A tyrosine at the start of a proline-rich loop is the landmark of this binding site on the Drosophila MD-2-related lipid-recognition domain-containing protein. The rest of the site consists mainly of strands rich in hydrophobic side chains and helical segments that mix polar and nonpolar ones.

The target sequence is: MNYRAWIYLIGFVTSLSVAQAKRNLTIDLANLTCILVDPSYGKELTCVVHRRRPEPMISARFKLVKTVSKFNIHFYVDIIKSDNSIIKLGNSQVDGCKYLKLMYNDNMYGKLYKRVQQHSNLPKKCPIPGNKLFEIRNYTVQADDYPPAVPEFTFRLTLKILKDDNLVAIIFFVASTIY

The starting design, a minibinder of 63 residues in three helices, is: MTLEEAKEYFKEFAKTLDEEIAKNLEKMAKDLAKVVNKEGKKDADSADAYAILAVIAIFLKIF

Predicted starting complex, target first:
């Protein structure tokens, strides 16, 4: 028997185990809802999940009535337990224009960022032009974007878009990790 | 995944977020770990909490 053949077999089996772990993780994305609350700020806001499994595919569109130079995002994070009880983890508010700049200045997660950019023309900074269609088309959420060995869990994320302390839009969804 | 690995993964991703958002997400991870650890599984549950918040942070960057 050849030690080198044994070493290659061990390396091959290890590679398969890592690849299989990533392939076994499924993300389910449910209840994706986009609500245009104040039509004086937006002309269009729609979103849809085309396929929920094994890789969710998302499309969204929005168009503003007029150029926006300042806005805020208020987001809420909830964990949904298996008995459907809810753990409210908290909320946070962020300057929307600062948030846009941070999304596009990050090269560390180039795979995720590149895939979002390949499927979208989202604004990269303020001011955000009015009367321009912004889209995400057929973006696929892939398990390779996540840490290895993520536990099974379900969460709800709610984003409220605010302009001048007025609620303009709400985006929310429920997502689950499934093995 | 060990707690250190989960924290490192979360911190690397959190560097791409606003500092206040990153602090709030880490607080959420610690709070989640406390809720889960009421059943007495401290280190494994803490690693799970950080991994959960890393997934949530990824979805924040998508939207």
């Amino acid at each position: 028997m050849n030690y080198r053949a044994w070493i290659y077999l061990i390396g091959f089996v290890t590679s398969l185990s890592v690849a299989q772990a990533k392939r076994n993780l499924t993300i389910d994305l449910a209840n994706l809802t986009c609500i245009l609350v104040d039509p004086s700020y937006g002309k269009e806001l729609t979103c849809v999940v085309h396929r929920r499994r094994p890789e969710p595919m998302i499309s969204a569109r929005f168009k503003l009535v007029k150029t926006v130079s300042k806005f805020n995002i208020h987001f809420y994070v909830d964990i949904i337990k298996s008995d459907n009880s809810i753990i409210k983890l908290g909320n946070s508010q962020v300057d929307g224009c600062k948030y846009l700049k941070l999304m596009y200045n990050d090269n560390m997660y180039g795979k995720l960022y590149k895939r979002v950019q390949q499927h979208s023309n989202l604004p990269k900074k303020c001011p955000i032009p009015g009367n321009k269609l912004f889209e995400i088309r057929n973006y696929t959420v892939q398990a390779d974007d996540y840490p290895p060995a993520v536990p099974e869990f379900t969460f709800r994320l709610t984003l409220k878009i605010l302009k001048d302390d007025n609620l303009v839009a709400i985006i929310f969804f429920v997502a689950s990790t499934i093995y | 995944m060990t707690l250190e690995e989960a924290k490192e993964y979360f911190k690397e991703f959190a560097k791409t977020l606003d500092e206040e958002i990153a602090k709030n997400l880490e607080k959420m991870a610690k709070d989640l770990a406390k809720v889960v650890n009421k059943e007495g599984k401290k280190d494994a549950d803490s690693a799970d909490a950080y991994a959960i918040l890393a997934v949530i942070a990824i979805f924040l960057k998508i939207f």

All structures and outcomes here are computed, and experiments might show something different. Each candidate is compared with the template, meaning the best design so far.

In the starting model, binder helix 3 lies against the landmark tyrosine, target Y146, and against the hydrophobic strands. Helix 2 runs along target residues 89 to 94, while helix 1 meets the proline-rich loop and the region around target Y109.

The first candidate carries M1W. Judged against the template, this change is predicted to diminish binding. Binder M1 rests on P147, P148 and A149 of the target loop, where a flexible methionine can adapt to the proline rings. A rigid indole may fit less easily, but the variant has no reliable bound model in which to check this. M1 stays.

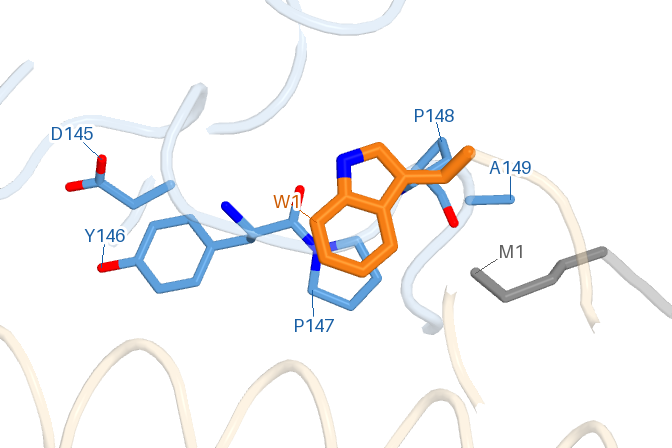
M1W, laid onto the template's pose near target D145, Y146, P147, P148 and A149, with the old side chain gray, the new one orange and target residues blue. In every panel, a dashed line is a polar contact in that particular model; only those that persist from model to model count as bonds in the text.

For the candidate with F59D and F63Y, predicted binding deteriorates. In the template, binder F59 on helix 3 sits among target I27, L29, V141, Y146, F155 and F173, and the terminal F63 touches target L32, L159 and F173. The variant cannot be placed with confidence. Burying a carboxylate among nonpolar groups is a likely cost, although the added tyrosine hydroxyl may contribute. Neither change is kept.

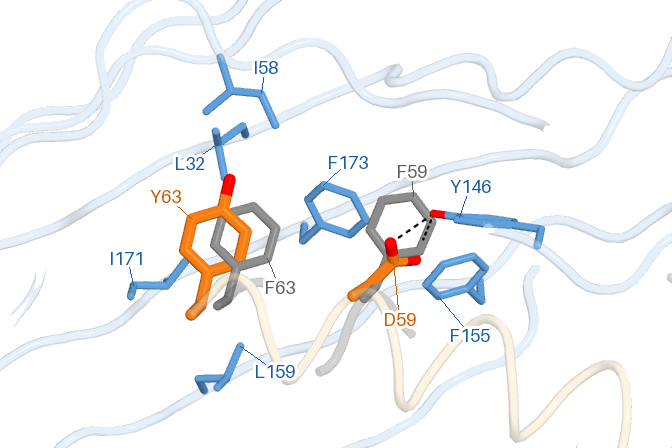
F59D and F63Y with target L32, I58, Y146, F155, L159, I171 and F173.

E12Q and I21M, applied together, yield a binder computed to be about equivalent to the template. Binder position 12 touches target M108 as either glutamate or glutamine, so that contact appears not to need a charge. On helix 2, methionine keeps the contacts of I21 with target F75 and Y99 but loses V94. A similarly hydrophobic side chain seems to be tolerated there, and the template stays as it is.

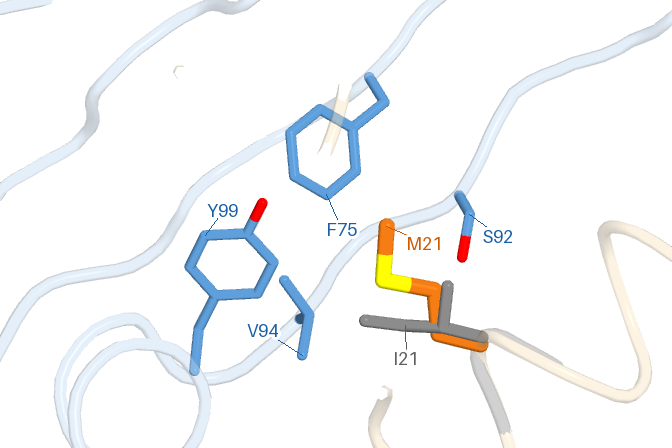
I21M beside target F75, S92, V94 and Y99.

The predicted consequence of F13Y with V35E is strengthened binding. Binder F13 lies against target Y109, whereas Y13 meets target D145, Y146 and P147 and forms a hydrogen bond to the D145 backbone. On helix 2, V35 only grazes target I87, while the longer glutamate rests against it, presumably through its methylene groups. Either change could account for the gain, and both enter the template.

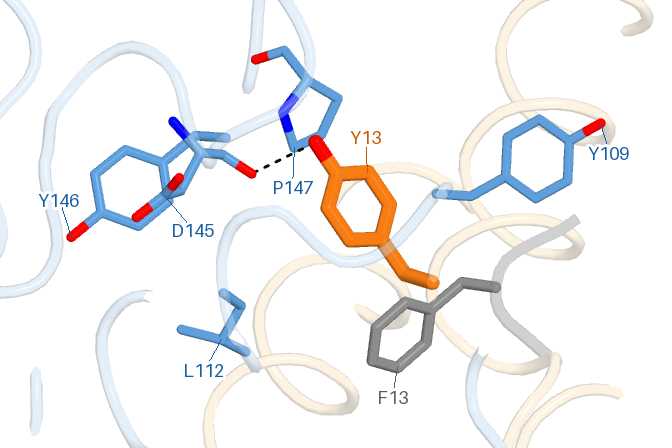
F13Y with target Y109, L112, D145, Y146 and P147.

For the binder carrying M1K and I52Y, the modelled association is strongly disfavored relative to the template. Binder M1 touches target A149 in this template, and I52 on helix 3 fits against target P151 and F153. No dependable arrangement emerges for the variant. Tyrosine may be too large for the space beside those rings, or lysine may suit the nonpolar loop poorly. Both are set aside.

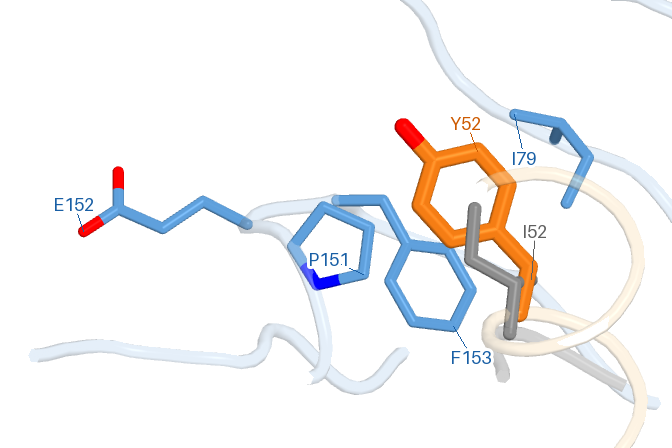
I52Y near target I79, P151, E152 and F153.

The computed effect of L32E with D48T is very unfavorable. Binder L32 makes a hydrophobic contact with target I79, and binder D48 lies against target P151. The new side chains cannot be located reliably. Glutamate would bring charge to a nonpolar strand surface, and the β-branched threonine could disturb helix 3, but their effects cannot be separated. The template is unchanged.

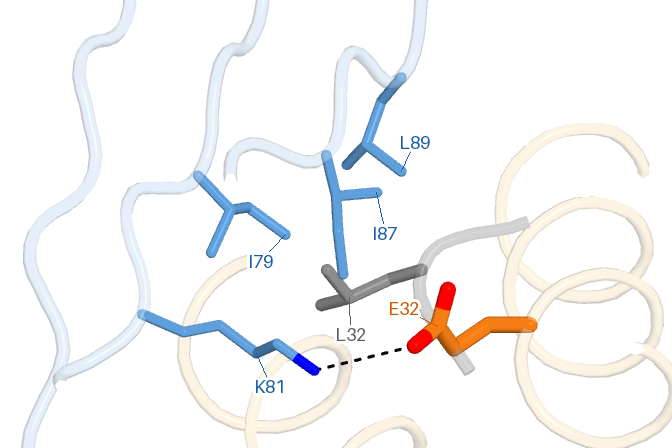
Binder L32E with target I79, K81, I87 and L89.

Judged against the template, F63Y alone confers diminished binding in the prediction. Binder F63 contacts target I171 and F173; tyrosine keeps F173 but exchanges I171 for target I58. Binder K61 also gains a hydrogen bond to the backbone of target L102, which evidently does not compensate. Since the two side chains differ only by a hydroxyl, a reasonable inference is that this group gives up water without finding a partner in its hydrophobic surroundings. F63 is retained.

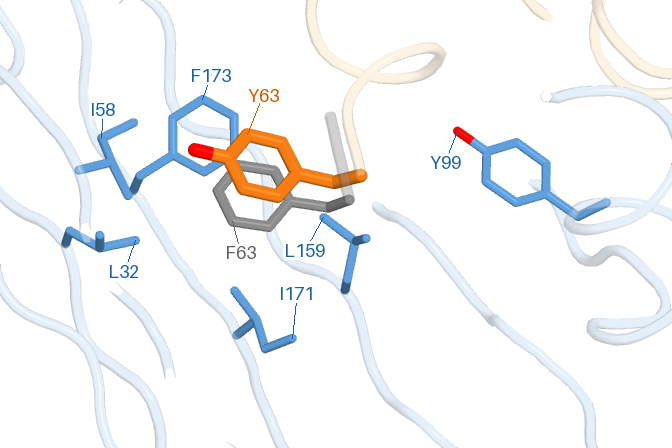
F63Y among target L32, I58, Y99, L159, I171 and F173.

For the I52N and F59A candidate, binding is expected to deteriorate sharply. In the template, binder I52 covers target P151 and F153, while F59 reaches target I27, F155 and F173. Asparagine makes the first position polar, and alanine removes the ring from the second. The bound geometry is uncertain, but the loss of nonpolar surface at two points on helix 3 is a plausible cause. Neither change goes forward.

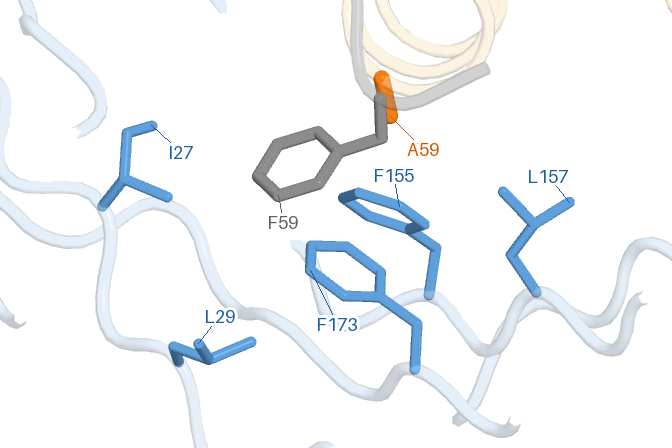
F59A with target I27, L29, F155, L157 and F173.

Y13F and M28Q together yield a much looser predicted binder. Returning to phenylalanine removes the hydroxyl that bonds to the backbone of target D145. Binder M28 spreads across target V77, L89, G90 and N91, and glutamine offers similar length with a polar end. The variant has no trustworthy placement. Because the starting design accommodates F13, suspicion falls on M28Q, though it is not tested alone. The template keeps Y13 and M28.

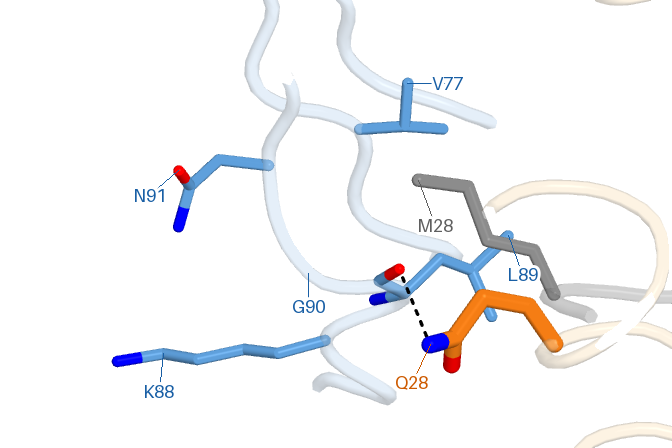
M28Q beside target V77, K88, L89, G90 and N91.

The expected consequence of D48F with K61W is greatly weakened binding. These positions lie toward opposite ends of binder helix 3, with D48 against target P151 and K61 against target Y113. Both changes replace a charged side chain with a bulky aromatic one, which might crowd the helix out of its seat. Without a credible model of the complex this remains conjecture, and both are dropped.

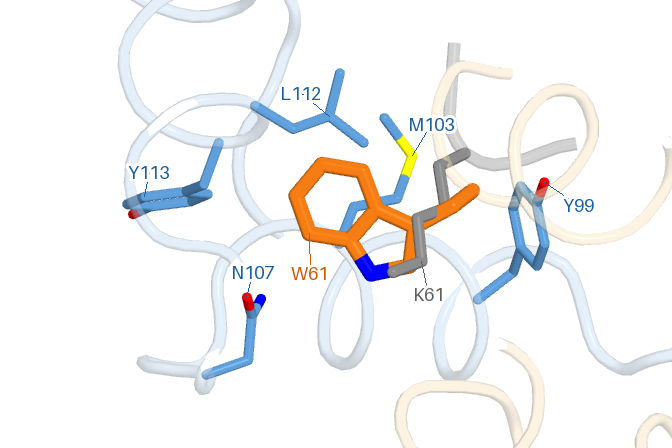
K61W with target Y99, M103, N107, L112 and Y113.

For the binder carrying T16V and I21D, association is predicted to be heavily disfavored. Binder T16 touches target D106, and valine preserves its shape while removing its hydroxyl. Binder I21 sits against target F75, V94 and Y99. The variant's position is unresolved, but the earlier tolerance of methionine suggests that this patch accepts different hydrophobic shapes more readily than a short, charged aspartate. The template stands.

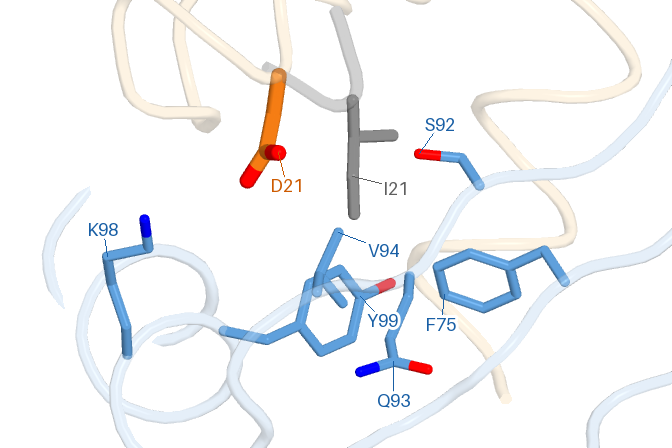
I21D near target F75, S92, Q93, V94, K98 and Y99.

The modelled effect of I58Q on binding is highly favorable. Binder I58, on helix 3, contacts target L112 and Y146. Glutamine keeps both contacts and adds a hydrogen bond to the backbone of target D145, while binder Y13 loses its own bond to that backbone. Here a single change earns the credit. Glutamine probably suits the position because its methylene groups preserve the packing while its amide reaches a polar partner. Q58 joins the template.

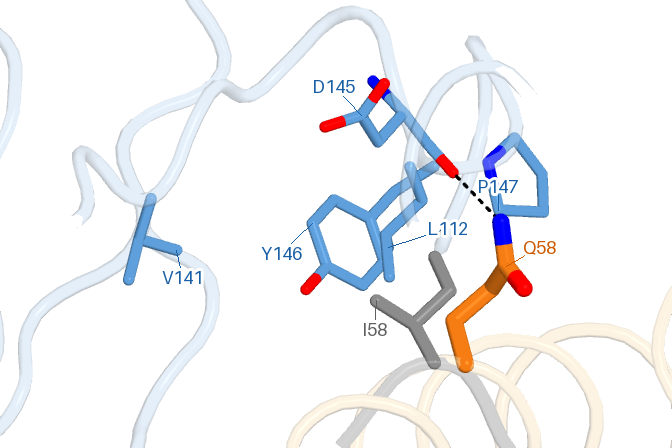
Binder I58Q with target L112, V141, D145, Y146 and P147.

Judged against this template, D18P with F59W confers diminished predicted binding. Binder D18 touches target V94 and forms a salt bridge with target K98; proline instead rests on target Y99 and L102. Tryptophan keeps most of the neighbors of F59 but loses target Y146, and binder Y13 regains its bond to the target D145 backbone. The larger ring may fit the hydrophobic pocket less well, although this pair alone cannot assign the loss. The candidate is not adopted.

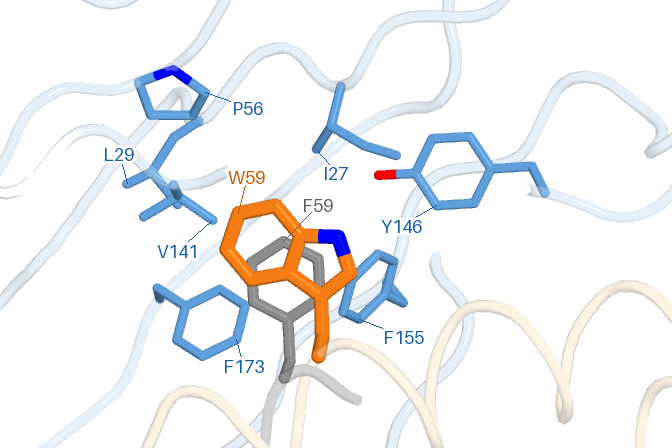
F59W among target I27, L29, P56, V141, Y146, F155 and F173.

For the D18I and A54L candidate, computed binding deteriorates greatly. Binder I18 touches target K98 but cannot form the salt bridge, and it loses target V94. Binder L54 presses on target P147, which alanine scarcely reaches. Elsewhere, binder M1, Y13 and M28 lose contact with target A149, P147 and G90, respectively. Such scattered losses suggest that added bulk shifts the binder as a whole. Both changes are discarded.

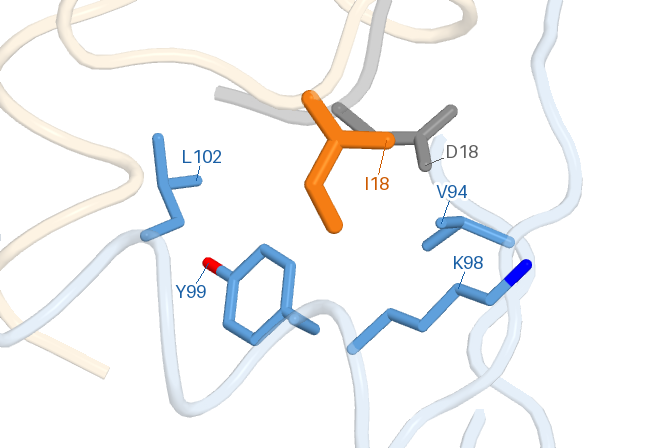
D18I beside target V94, K98, Y99 and L102.

T16S and D18P, applied to the template, yield a binder predicted to be tighter. Serine keeps the contact of T16 with target D106 and forms hydrogen bonds to target N107 through both side chain and backbone. Proline again trades target V94 and the K98 salt bridge for Y99 and L102, and binder L17 now meets target M103. Proline may stiffen the loop between helices 1 and 2 in a shape that serine can use. The gain belongs to the pair, and both are carried forward; it also makes F59W the likelier liability in the earlier pairing with D18P.

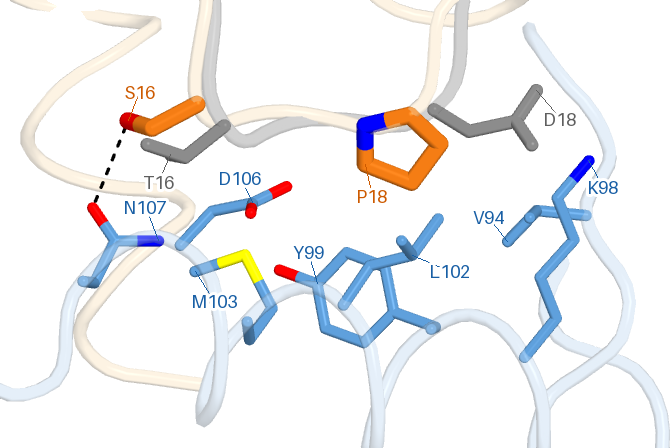
T16S and D18P with target V94, K98, Y99, L102, M103, D106 and N107.

The predicted consequence of I52L with I56F is much weakened binding. Binder L52 keeps target P151 and F153, while F56 keeps target V77 and F155 and adds I79. Binder V55 also gains target F155, so the local contacts do not explain the result. Farther away, binder S16 loses its contact with target D106 and its backbone hydrogen bond to N107, and binder L17 leaves target M103. Reshaping helix 3 may therefore lever the loop away. The template keeps both isoleucines.

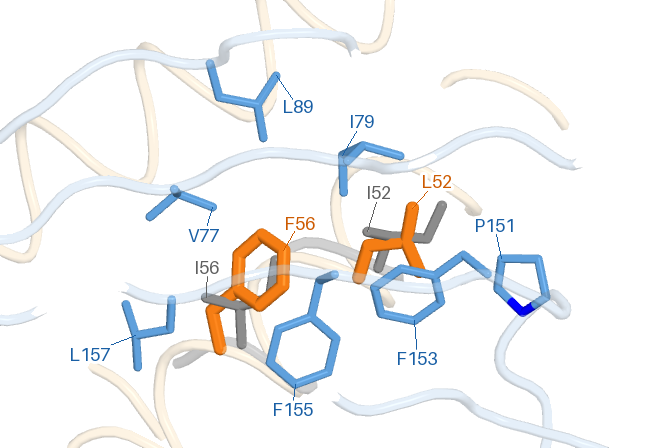
I52L and I56F with target V77, I79, L89, P151, F153, F155 and L157.

The best design overall carries F13Y, T16S, D18P, V35E and I58Q. It is predicted to bind far better than the starting design, and its interface is modelled with confidence.

Its sequence is: MTLEEAKEYFKEYAKSLPEEIAKNLEKMAKDLAKEVNKEGKKDADSADAYAILAVIAQFLKIF

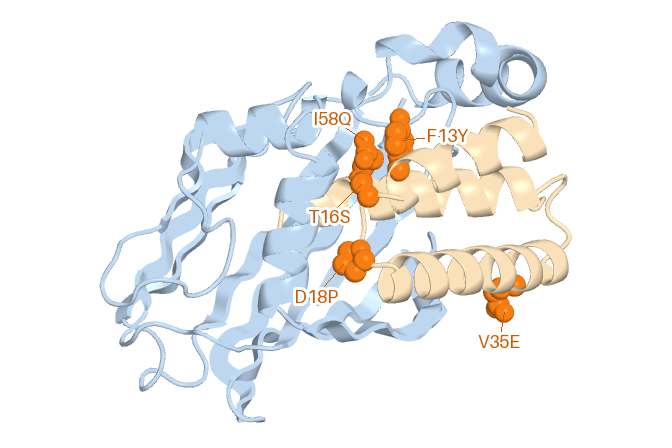
The whole final complex, with the target pale blue, the binder pale orange and side chains that differ from the start shown as orange spheres.

For this target, the predictions favor a hydrophobic center of closely matched size. On binder helix 3 and its tail, that means phenylalanine at 59 beside target Y146, F155 and F173, phenylalanine at 63, and isoleucines at 52 and 56. Helix 2 covers the target strands with isoleucine or methionine at 21, methionine at 28 and leucine at 32. Most of these preferences are inferred from paired changes.

Around that center, the predictions favor polar groups with a definite partner, most clearly binder Q58 reaching the backbone of target D145. They also favor binder S16 with P18 against target Y99 to N107, and binder Y13 with E35 against target P147 and I87. They disfavor charged or unpartnered polar groups on the hydrophobic surfaces, removal of the ring at binder position 59, and larger side chains at binder positions 1, 48, 52, 54, 56, 59 and 61, at least in the combinations examined.